# Tuning a helical minibinder against a Leptotrichia toxin protein

The target is a toxin component domain protein from a Leptotrichia toxin-antitoxin system, possibly a single domain of it: MRKLKSYDKFKSLARKLIAEHNTNNPFDLCSLLGIKVIYEDSFKSFFGMYCKIKDEKCIIINSSHDELTRRIICSHELGHSFQDHESVLFMKENYLFGTEQVENEANYFAAALVFGNLIPNDLVNDENKKMLNDLIRYL

The starting binder has 69 residues: RRERFEEELREVLAELHSIFDKIYADFKAEMEAEGGSDEDIEELQAEVKSIYRSELKKFVDKLEAAYRQ

Backbone model:
Amino acid sequence: MRKLKSYDKFKSLARKLIAEHNTNNPFDLCSLLGIKVIYEDSFKSFFGMYCKIKDEKCIIINSSHDELTRRIICSHELGHSFQDHESVLFMKENYLFGTEQVENEANYFAAALVFGNLIPNDLVNDENKKMLNDLIRYL
Amino acid sequence: RRERFEEELREVLAELHSIFDKIYADFKAEMEAEGGSDEDIEELQAEVKSIYRSELKKFVDKLEAAYRQ
């Protein structure tokens, strides 16, 4: 029951942000919320990371991925920014540990944000379709 | 299996180190542009190293737990 209330909180937060700012684009939301975004394109297994340094919230995005993947990852890391953590690393293997409440909260937030508007069909490809389908389970 | 696990871990740790080098370089450059002191930069480096060690420990602990199961 407590886990379900926490997950509903993060879903509601994503919906509130969309309504308040009239966008579901996580990069636009980061700009509006004062969250720094750093891009790096040289990593194989790194997807993204949330960290806070000297009270500044920061998200690092692997920019070698396609647009929809980057939106999903940034939405996930933005979810972490509303948790009381100094940092959370998102690697490919994090899905192997996918029962952790911290990661589930971020995924419920990301699903509500990403699916809060119509996804253009031309952004979907064979690689990101799997990740998108995995994210649906958090609706 | 063990060899693949150790190789993959080594690669991820190298990526993690590189991520934190990027973070430090970005924050340092901004701090220098705003006139930050050598003491401010040393404090930044210490904070970034502390976060790096914390994330490293979390990641290794998770992998060790999964490996034993």

The target site is a set of strands and loops presenting hydrophobic Phe43, Phe46, Met49, Ile53, Ile60 and Met91 alongside polar Lys36, Ser45 and Ser87. The binder lies against it with helix 1 and helix 2.

All structures and binding effects here come from evaluating computer models, with nothing measured. Each design adds several swaps to the best design so far and is compared with it, so individual explanations are inferences.

## E11V/E15F/F27I

E11V/E15F/F27I is predicted to bind far more weakly than the start, and no reliable complex emerges. Binder Glu15 had hydrogen-bonded to the target's Lys44–Ser45 loop, which a phenyl ring cannot do. Binder Phe27 had covered target Ile53 and Cys58, which the smaller Ile may not reach.

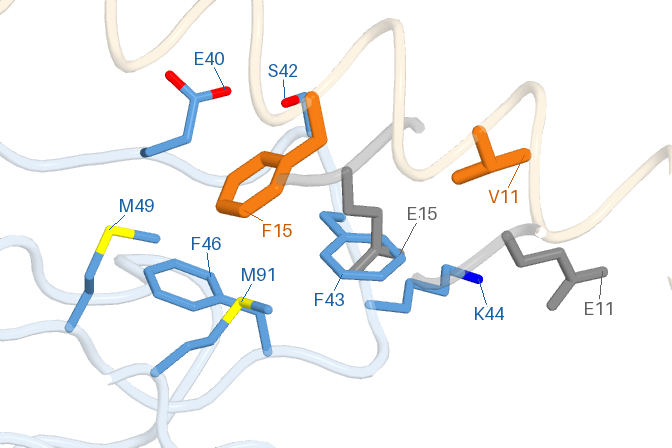
E15F and E11V near target Phe43, Lys44 and Phe46, with old side chains gray, new ones orange and target residues blue. Only one of the repeated predictions is pictured each time, with dashes for its possible hydrogen bonds; the description keeps to bonds found in a majority of the models.

## E11Q/E47A/E55A

E11Q/E47A/E55A is expected to enhance affinity and becomes the best design so far. Binder Ala47 still meets target Lys54 but gives up a backbone hydrogen bond, while Ala55 loses one to target Ser87. Contact losses do not explain an improvement, though removing acids may ease repulsion or the cost of burying charge.

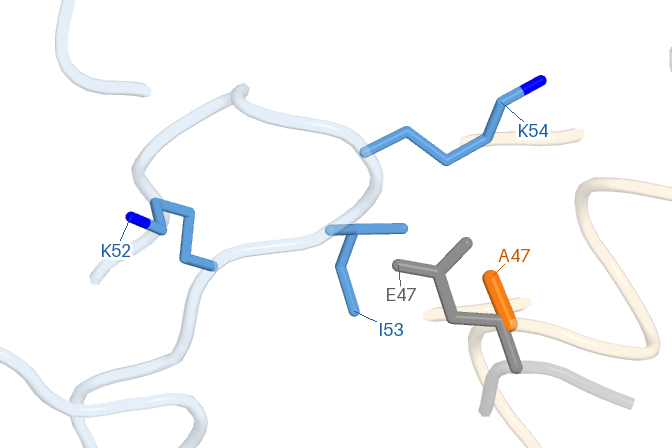
E47A beside target Lys52, Ile53 and Lys54.

## E15W/L16I/I19L

Predicted binding is much weaker with E15W/L16I/I19L. Binder Trp15 bonds to target Ser42 in place of the Lys44–Ser45 loop, Ile16 loses target Leu89, and Leu19 leaves the target's phenylalanines for Glu40. The binder shifts, suggesting that even isomeric swaps may disturb a close fit.

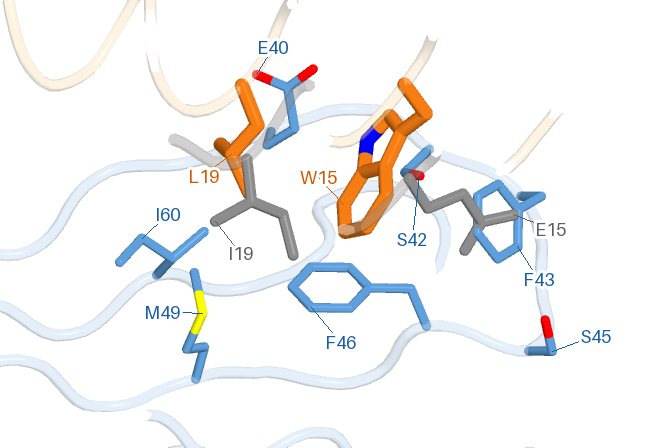
E15W and I19L near target Glu40, Ser42, Phe43 and Phe46.

## E15D/E30D/E43D

E15D/E30D/E43D is expected to be a stronger binder and is carried forward. Binder Asp15 keeps the loop hydrogen bonds. Asp30 retains the salt bridge to target Lys36 without crowding target Glu56, plausibly relieving repulsion. The improvement comes despite lost salt bridges from binder position 43 to target Lys54 and from binder Lys22 to target Glu40.

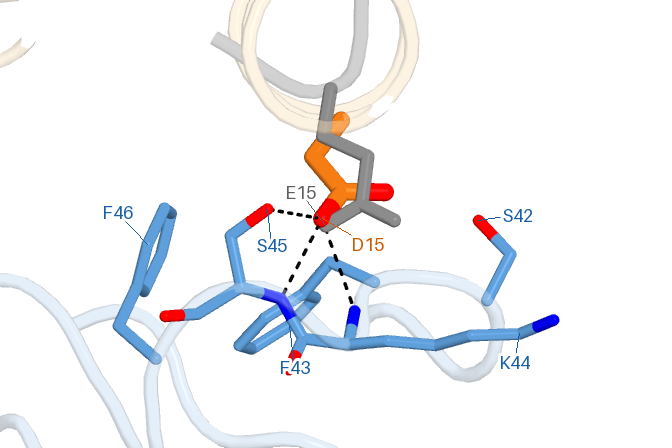
E15D at the target loop from Ser42 to Phe46.

## I23M/D30N/A66L

I23M/D30N/A66L is expected to reduce affinity sharply, and the model finds no dependable placement. Binder Ile23 had nestled against target Ile53 and Ile60, where flexible Met may fit less well. Neutral Asn30 cannot keep the salt bridge to target Lys36.

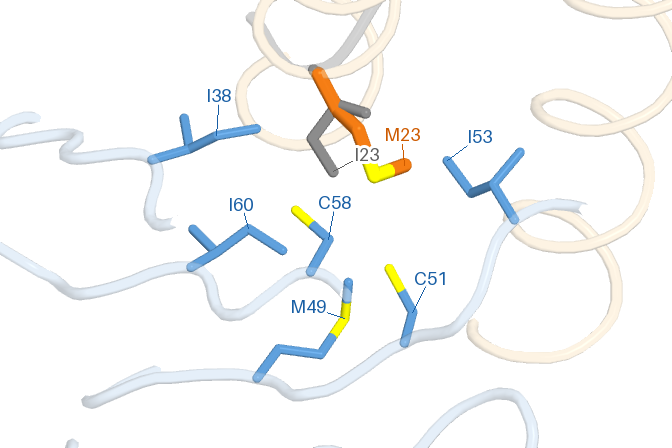
I23M among target Ile38, Ile53 and Ile60.

## Q11D/L16N/I19V

With Q11D/L16N/I19V, predicted binding is far weaker and the binding mode is unresolved. Binder Leu16 and Ile19 had both touched target Phe46, with Ile19 also reaching Phe43, Met49 and Ile60. Making one polar and shortening the other probably undermines this hydrophobic cluster.

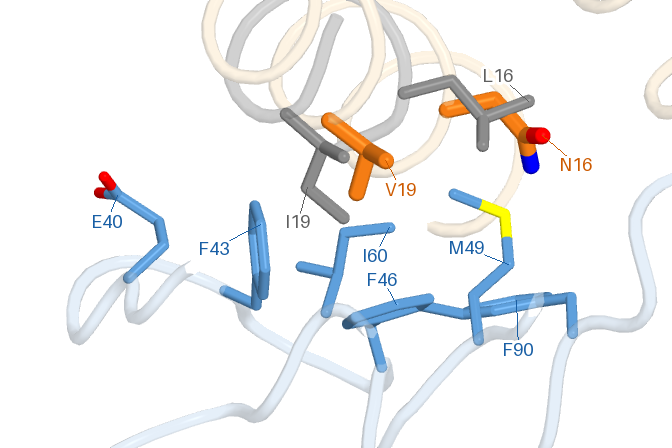
I19V and L16N near target Phe43, Phe46, Met49 and Ile60.

## E8P/V12Y/A55L

E8P/V12Y/A55L is predicted to bind more weakly. Binder Tyr12 reaches target Phe46 and Leu55 reaches target Leu89, but the binder shifts and its Lys62 loses a salt bridge to target Glu100. The added bulk may displace it, and Pro8 may strain helix 1.

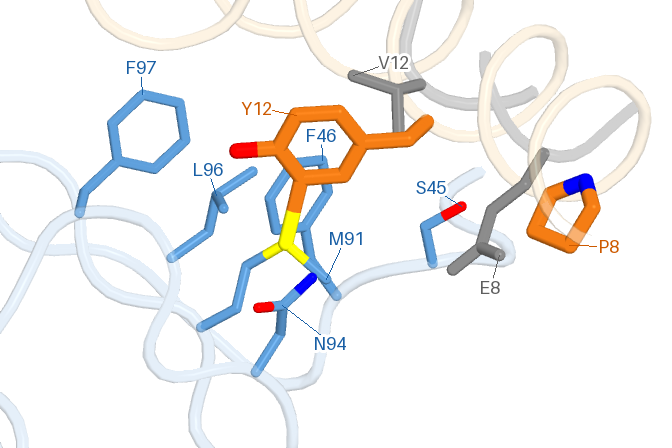
V12Y and E8P near target Ser45, Phe46 and Met91.

## I19M/K22L/I51V

I19M/K22L/I51V is predicted to bind more tightly and becomes the best design so far. Binder Met19 keeps the partners of Ile19, perhaps adapting to them more easily. Leu22 moves from target Ile38 to Glu40, while Val51 holds target Ile53 and adds Glu86. Binder Val12 also picks up target Met91.

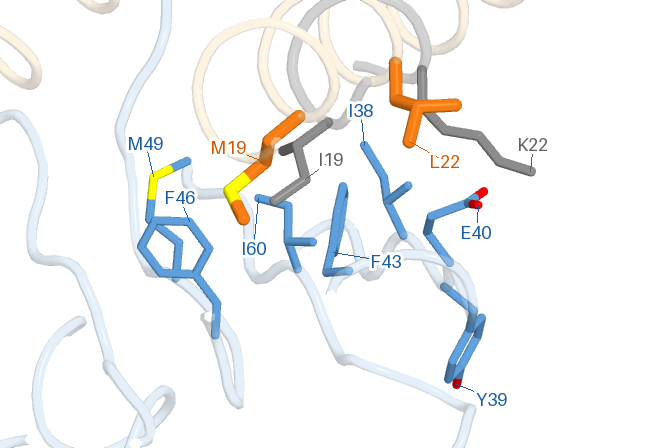
I19M and K22L near target Ile38, Glu40, Phe43 and Met49.

## Q11Y/D26L/A47L

Q11Y/D26L/A47L is expected to be a much weaker binder. Binder Leu26 lies against target Lys36 and Ile38 but forfeits the salt bridge, offering the lysine no polar partner. Binder Leu47 adds target Ile53, yet binder Leu16 loses target Phe46 and Asp15 loses its bond to the target Ser45 side chain.

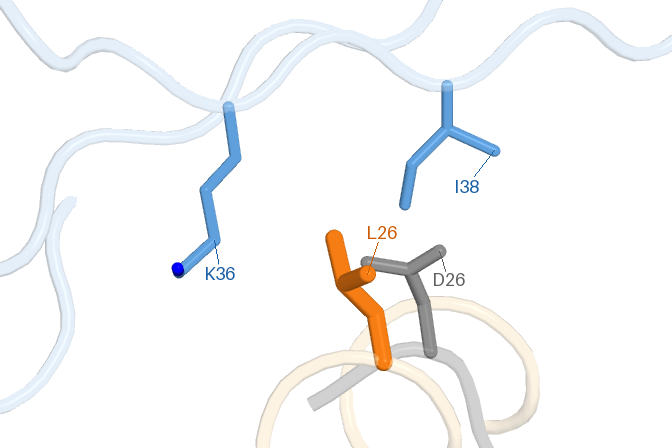
D26L beside target Lys36 and Ile38.

## D30P/V51A/F59V

D30P/V51A/F59V is expected to reduce affinity. Binder Pro30 abandons target Lys36, Ala51 loses target Ile53, and Val59 trades target Met91 for Leu89. New hydrogen bonds from helix 2 to target Glu86 and Ser87 apparently fail to compensate.

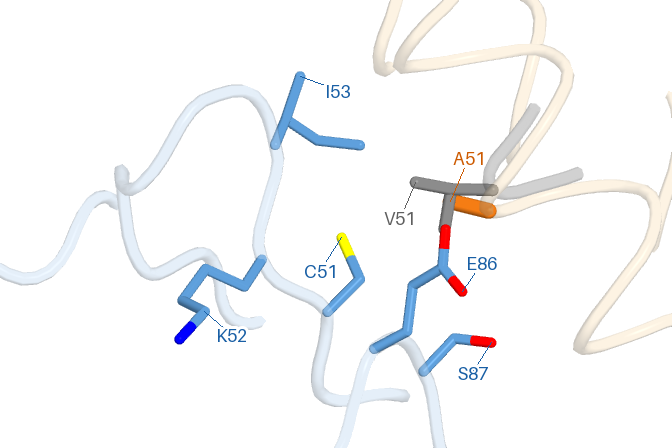
V51A near target Ile53, Glu86 and Ser87.

## L16R/L44V/S54D

Predicted binding is much weaker for L16R/L44V/S54D, which yields no trustworthy arrangement. Binder Arg16 puts a charge where Leu touched target Phe46 and Leu89. Binder Ser54 had hydrogen-bonded to target Glu86, which Asp would likely repel.

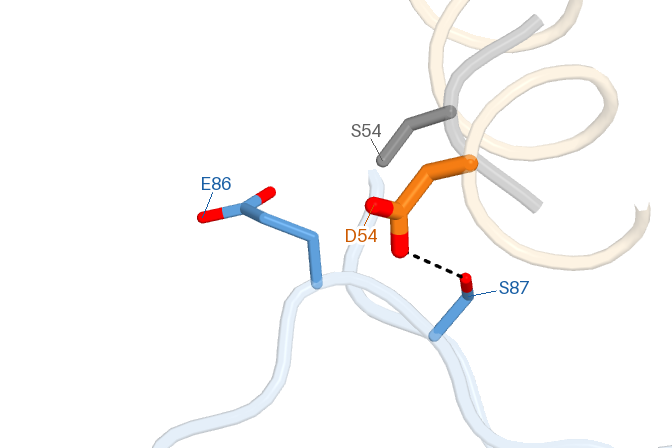
S54D beside target Glu86 and Ser87.

## Q11H/V12F/K58F

Q11H/V12F/K58F is predicted to bind far more weakly. Binder Phe12 reaches target Lys92 and Phe97 but loses Met91, and Phe58 drops the hydrogen bond to the target Ser87 backbone. The binder's contacts with target Glu86 and Leu89 also go, so the rings may unseat neighboring residues.

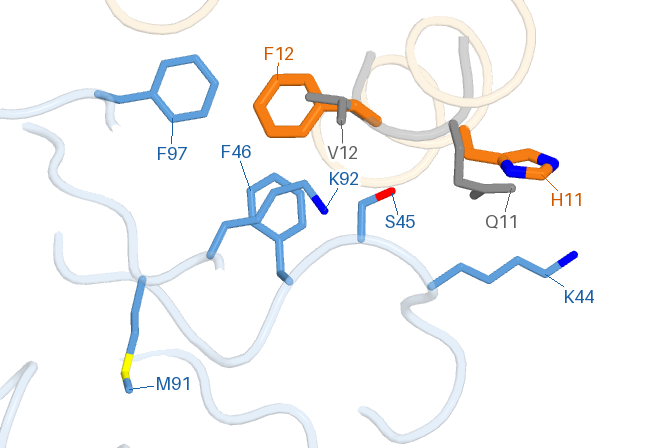
V12F and Q11H near target Ser45, Phe46, Lys92 and Phe97.

## D15G/F27E/K62L

D15G/F27E/K62L is expected to reduce affinity greatly, leaving no credible complex. Binder Gly15 has no side chain for the target loop, Glu27 replaces a well-surrounded ring with an acid near target Glu56, and Leu62 cannot pair with target Glu100.

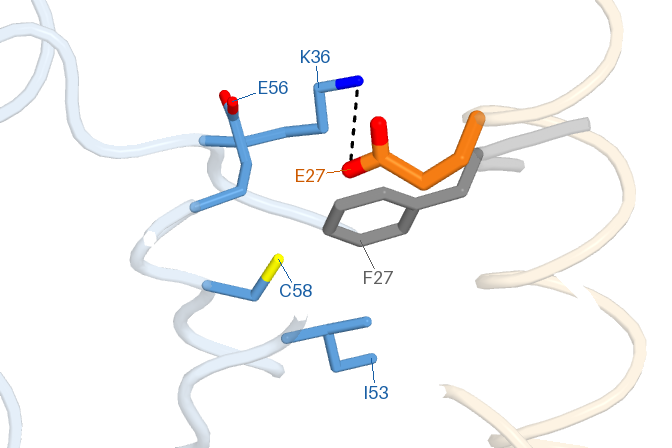
F27E among target Lys36, Ile53, Glu56 and Cys58.

## E8R/L22F/S54K

E8R/L22F/S54K leaves predicted binding essentially unchanged and is not kept. Binder Arg8 and Lys54 form salt bridges to target Glu93 and Glu86, while Phe22 touches target Glu40 as Leu did. Such charge pairs may add little when water competes for them, and binder Ile23 also loses target Ile53.

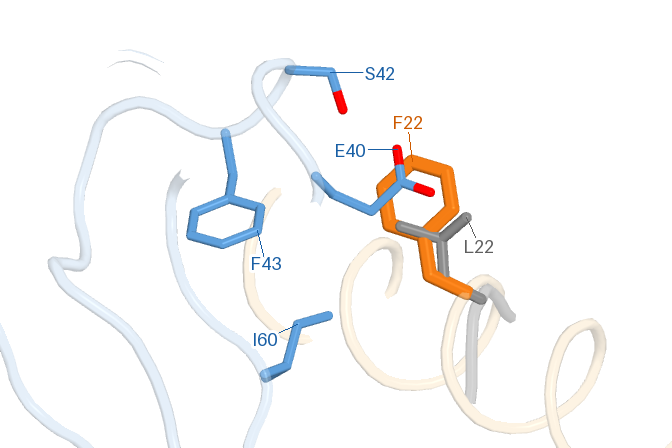
L22F near target Glu40, Ser42 and Phe43.

## L16K/V48A/A66L

L16K/V48A/A66L is expected to be a far weaker binder. It docks differently, with none of the swapped residues holding a consistent contact. Burying binder Lys16 against target Phe46 and Leu89 would be costly, and Ala48 may be too short for target Ile53.

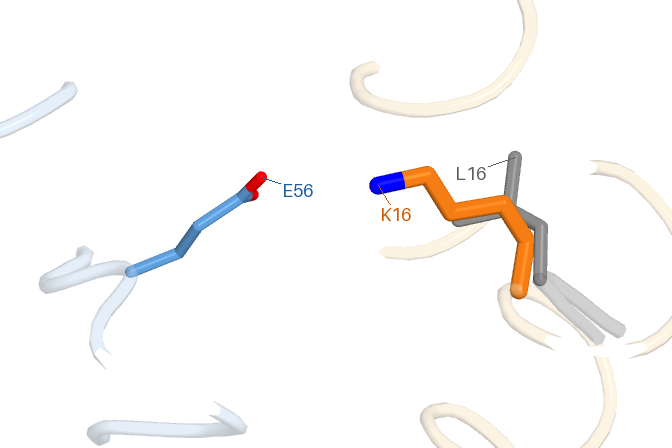
L16K near target Glu56, with the old binder overlaid on the new pose.

## F20Y/V51I/A66G

Predicted binding is far weaker with F20Y/V51I/A66G. Binder Ile51 adds target Cys51 and Ser87, but Tyr20 loses target Met49 and binder Met19 loses target Ile60. The added hydroxyl may suit these hydrophobic surroundings poorly. Ile51 was present in earlier successful designs, making it a less likely sole cause.

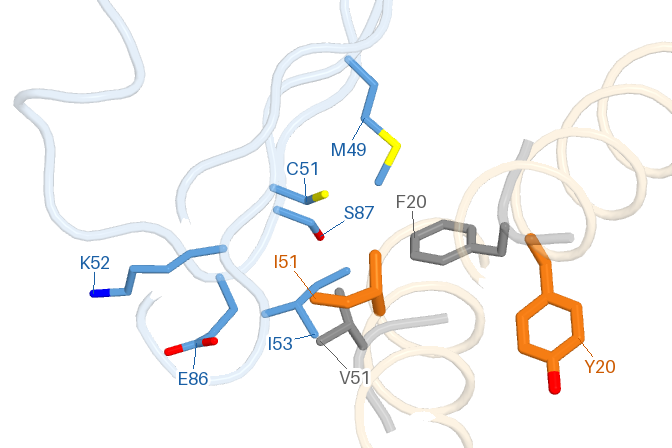
V51I and F20Y near target Met49, Cys51, Ile53 and Glu86.

## L13K/D26S/F59A

L13K/D26S/F59A is expected to enhance affinity and is carried forward. Binder Ser26 replaces the salt bridge to target Lys36 with a hydrogen bond, while Lys13 stays off the interface. Ala59 still touches target Met91, and its small size may let helix 2 settle closer: binder Lys62 now reaches Met91, and Lys58 adds a bond to target Ser87.

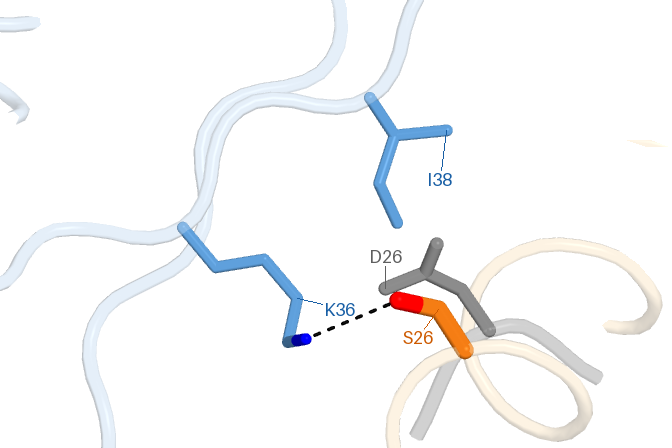
D26S beside target Lys36 and Ile38.

## E8Y/F20D/A59D

E8Y/F20D/A59D is predicted to bind much more weakly and adopts another orientation. Binder Tyr8 loses the hydrogen bond to target Ser45. Asp20 and Asp59 replace nonpolar contacts with target Met49 and Met91, probably making the original interface too costly to bury.

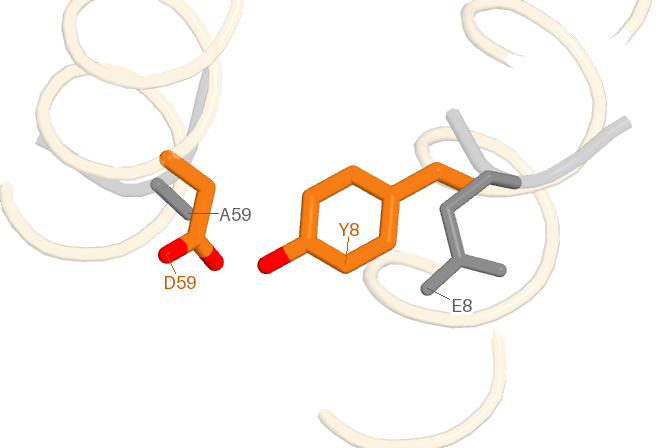
A59D and E8Y, with the old binder overlaid on the new pose and no target residue close enough to draw.

## What this target wants

The best design overall combines E11Q/E47A/E55A, E15D/E30D/E43D, I19M/K22L/I51V and L13K/D26S/F59A. It has a confidently modelled interface and is predicted to bind far more tightly than the start.

Its sequence is: RRERFEEELRQVKADLHSMFDLIYASFKADMEAEGGSDEDIEDLQAAVKSVYRSALKKAVDKLEAAYRQ

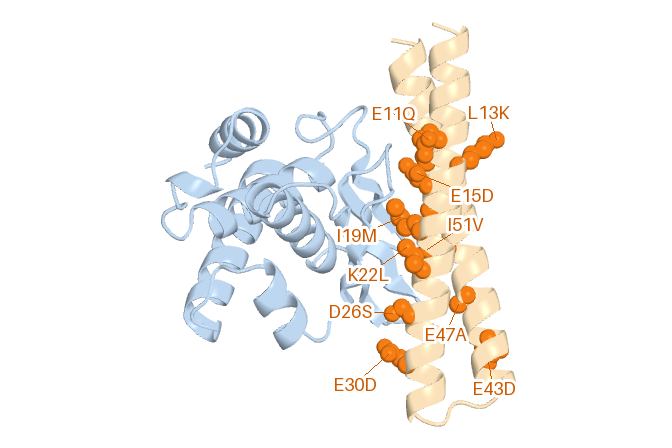
The final complex, with the target pale blue, the binder pale orange and side chains that differ from the start as orange spheres.

The predictions favor a closely fitted hydrophobic face on helix 1. Binder Val12, Leu16, Met19 and Phe20 cover the target's Phe43, Phe46 and Met49, while binder Ile23 and Phe27 cover the strands around target Ile53. Every design that changed Leu16, Phe20, Ile23 or Phe27 fared much worse, although always with other swaps present.

Around this face, the models favor short polar side chains: binder Asp15 for the target's Lys44–Ser45 backbone, and binder Ser26 and Asp30 for target Lys36. On helix 2, they favor modest nonpolar residues, with Val48 and Val51 against target Ile53 and Ala at 47, 55 and 59. Binder Ser54 and Lys58 supply hydrogen bonds to target Glu86 and Ser87.

The predictions argue against charges at binder positions 16, 20, 27 and 59, aromatic rings at 12 and 15, an acid at 54, and proline in helix 1. Added bulk or salt bridges do not reliably improve predicted binding, so the fit of the whole interface is the better guide.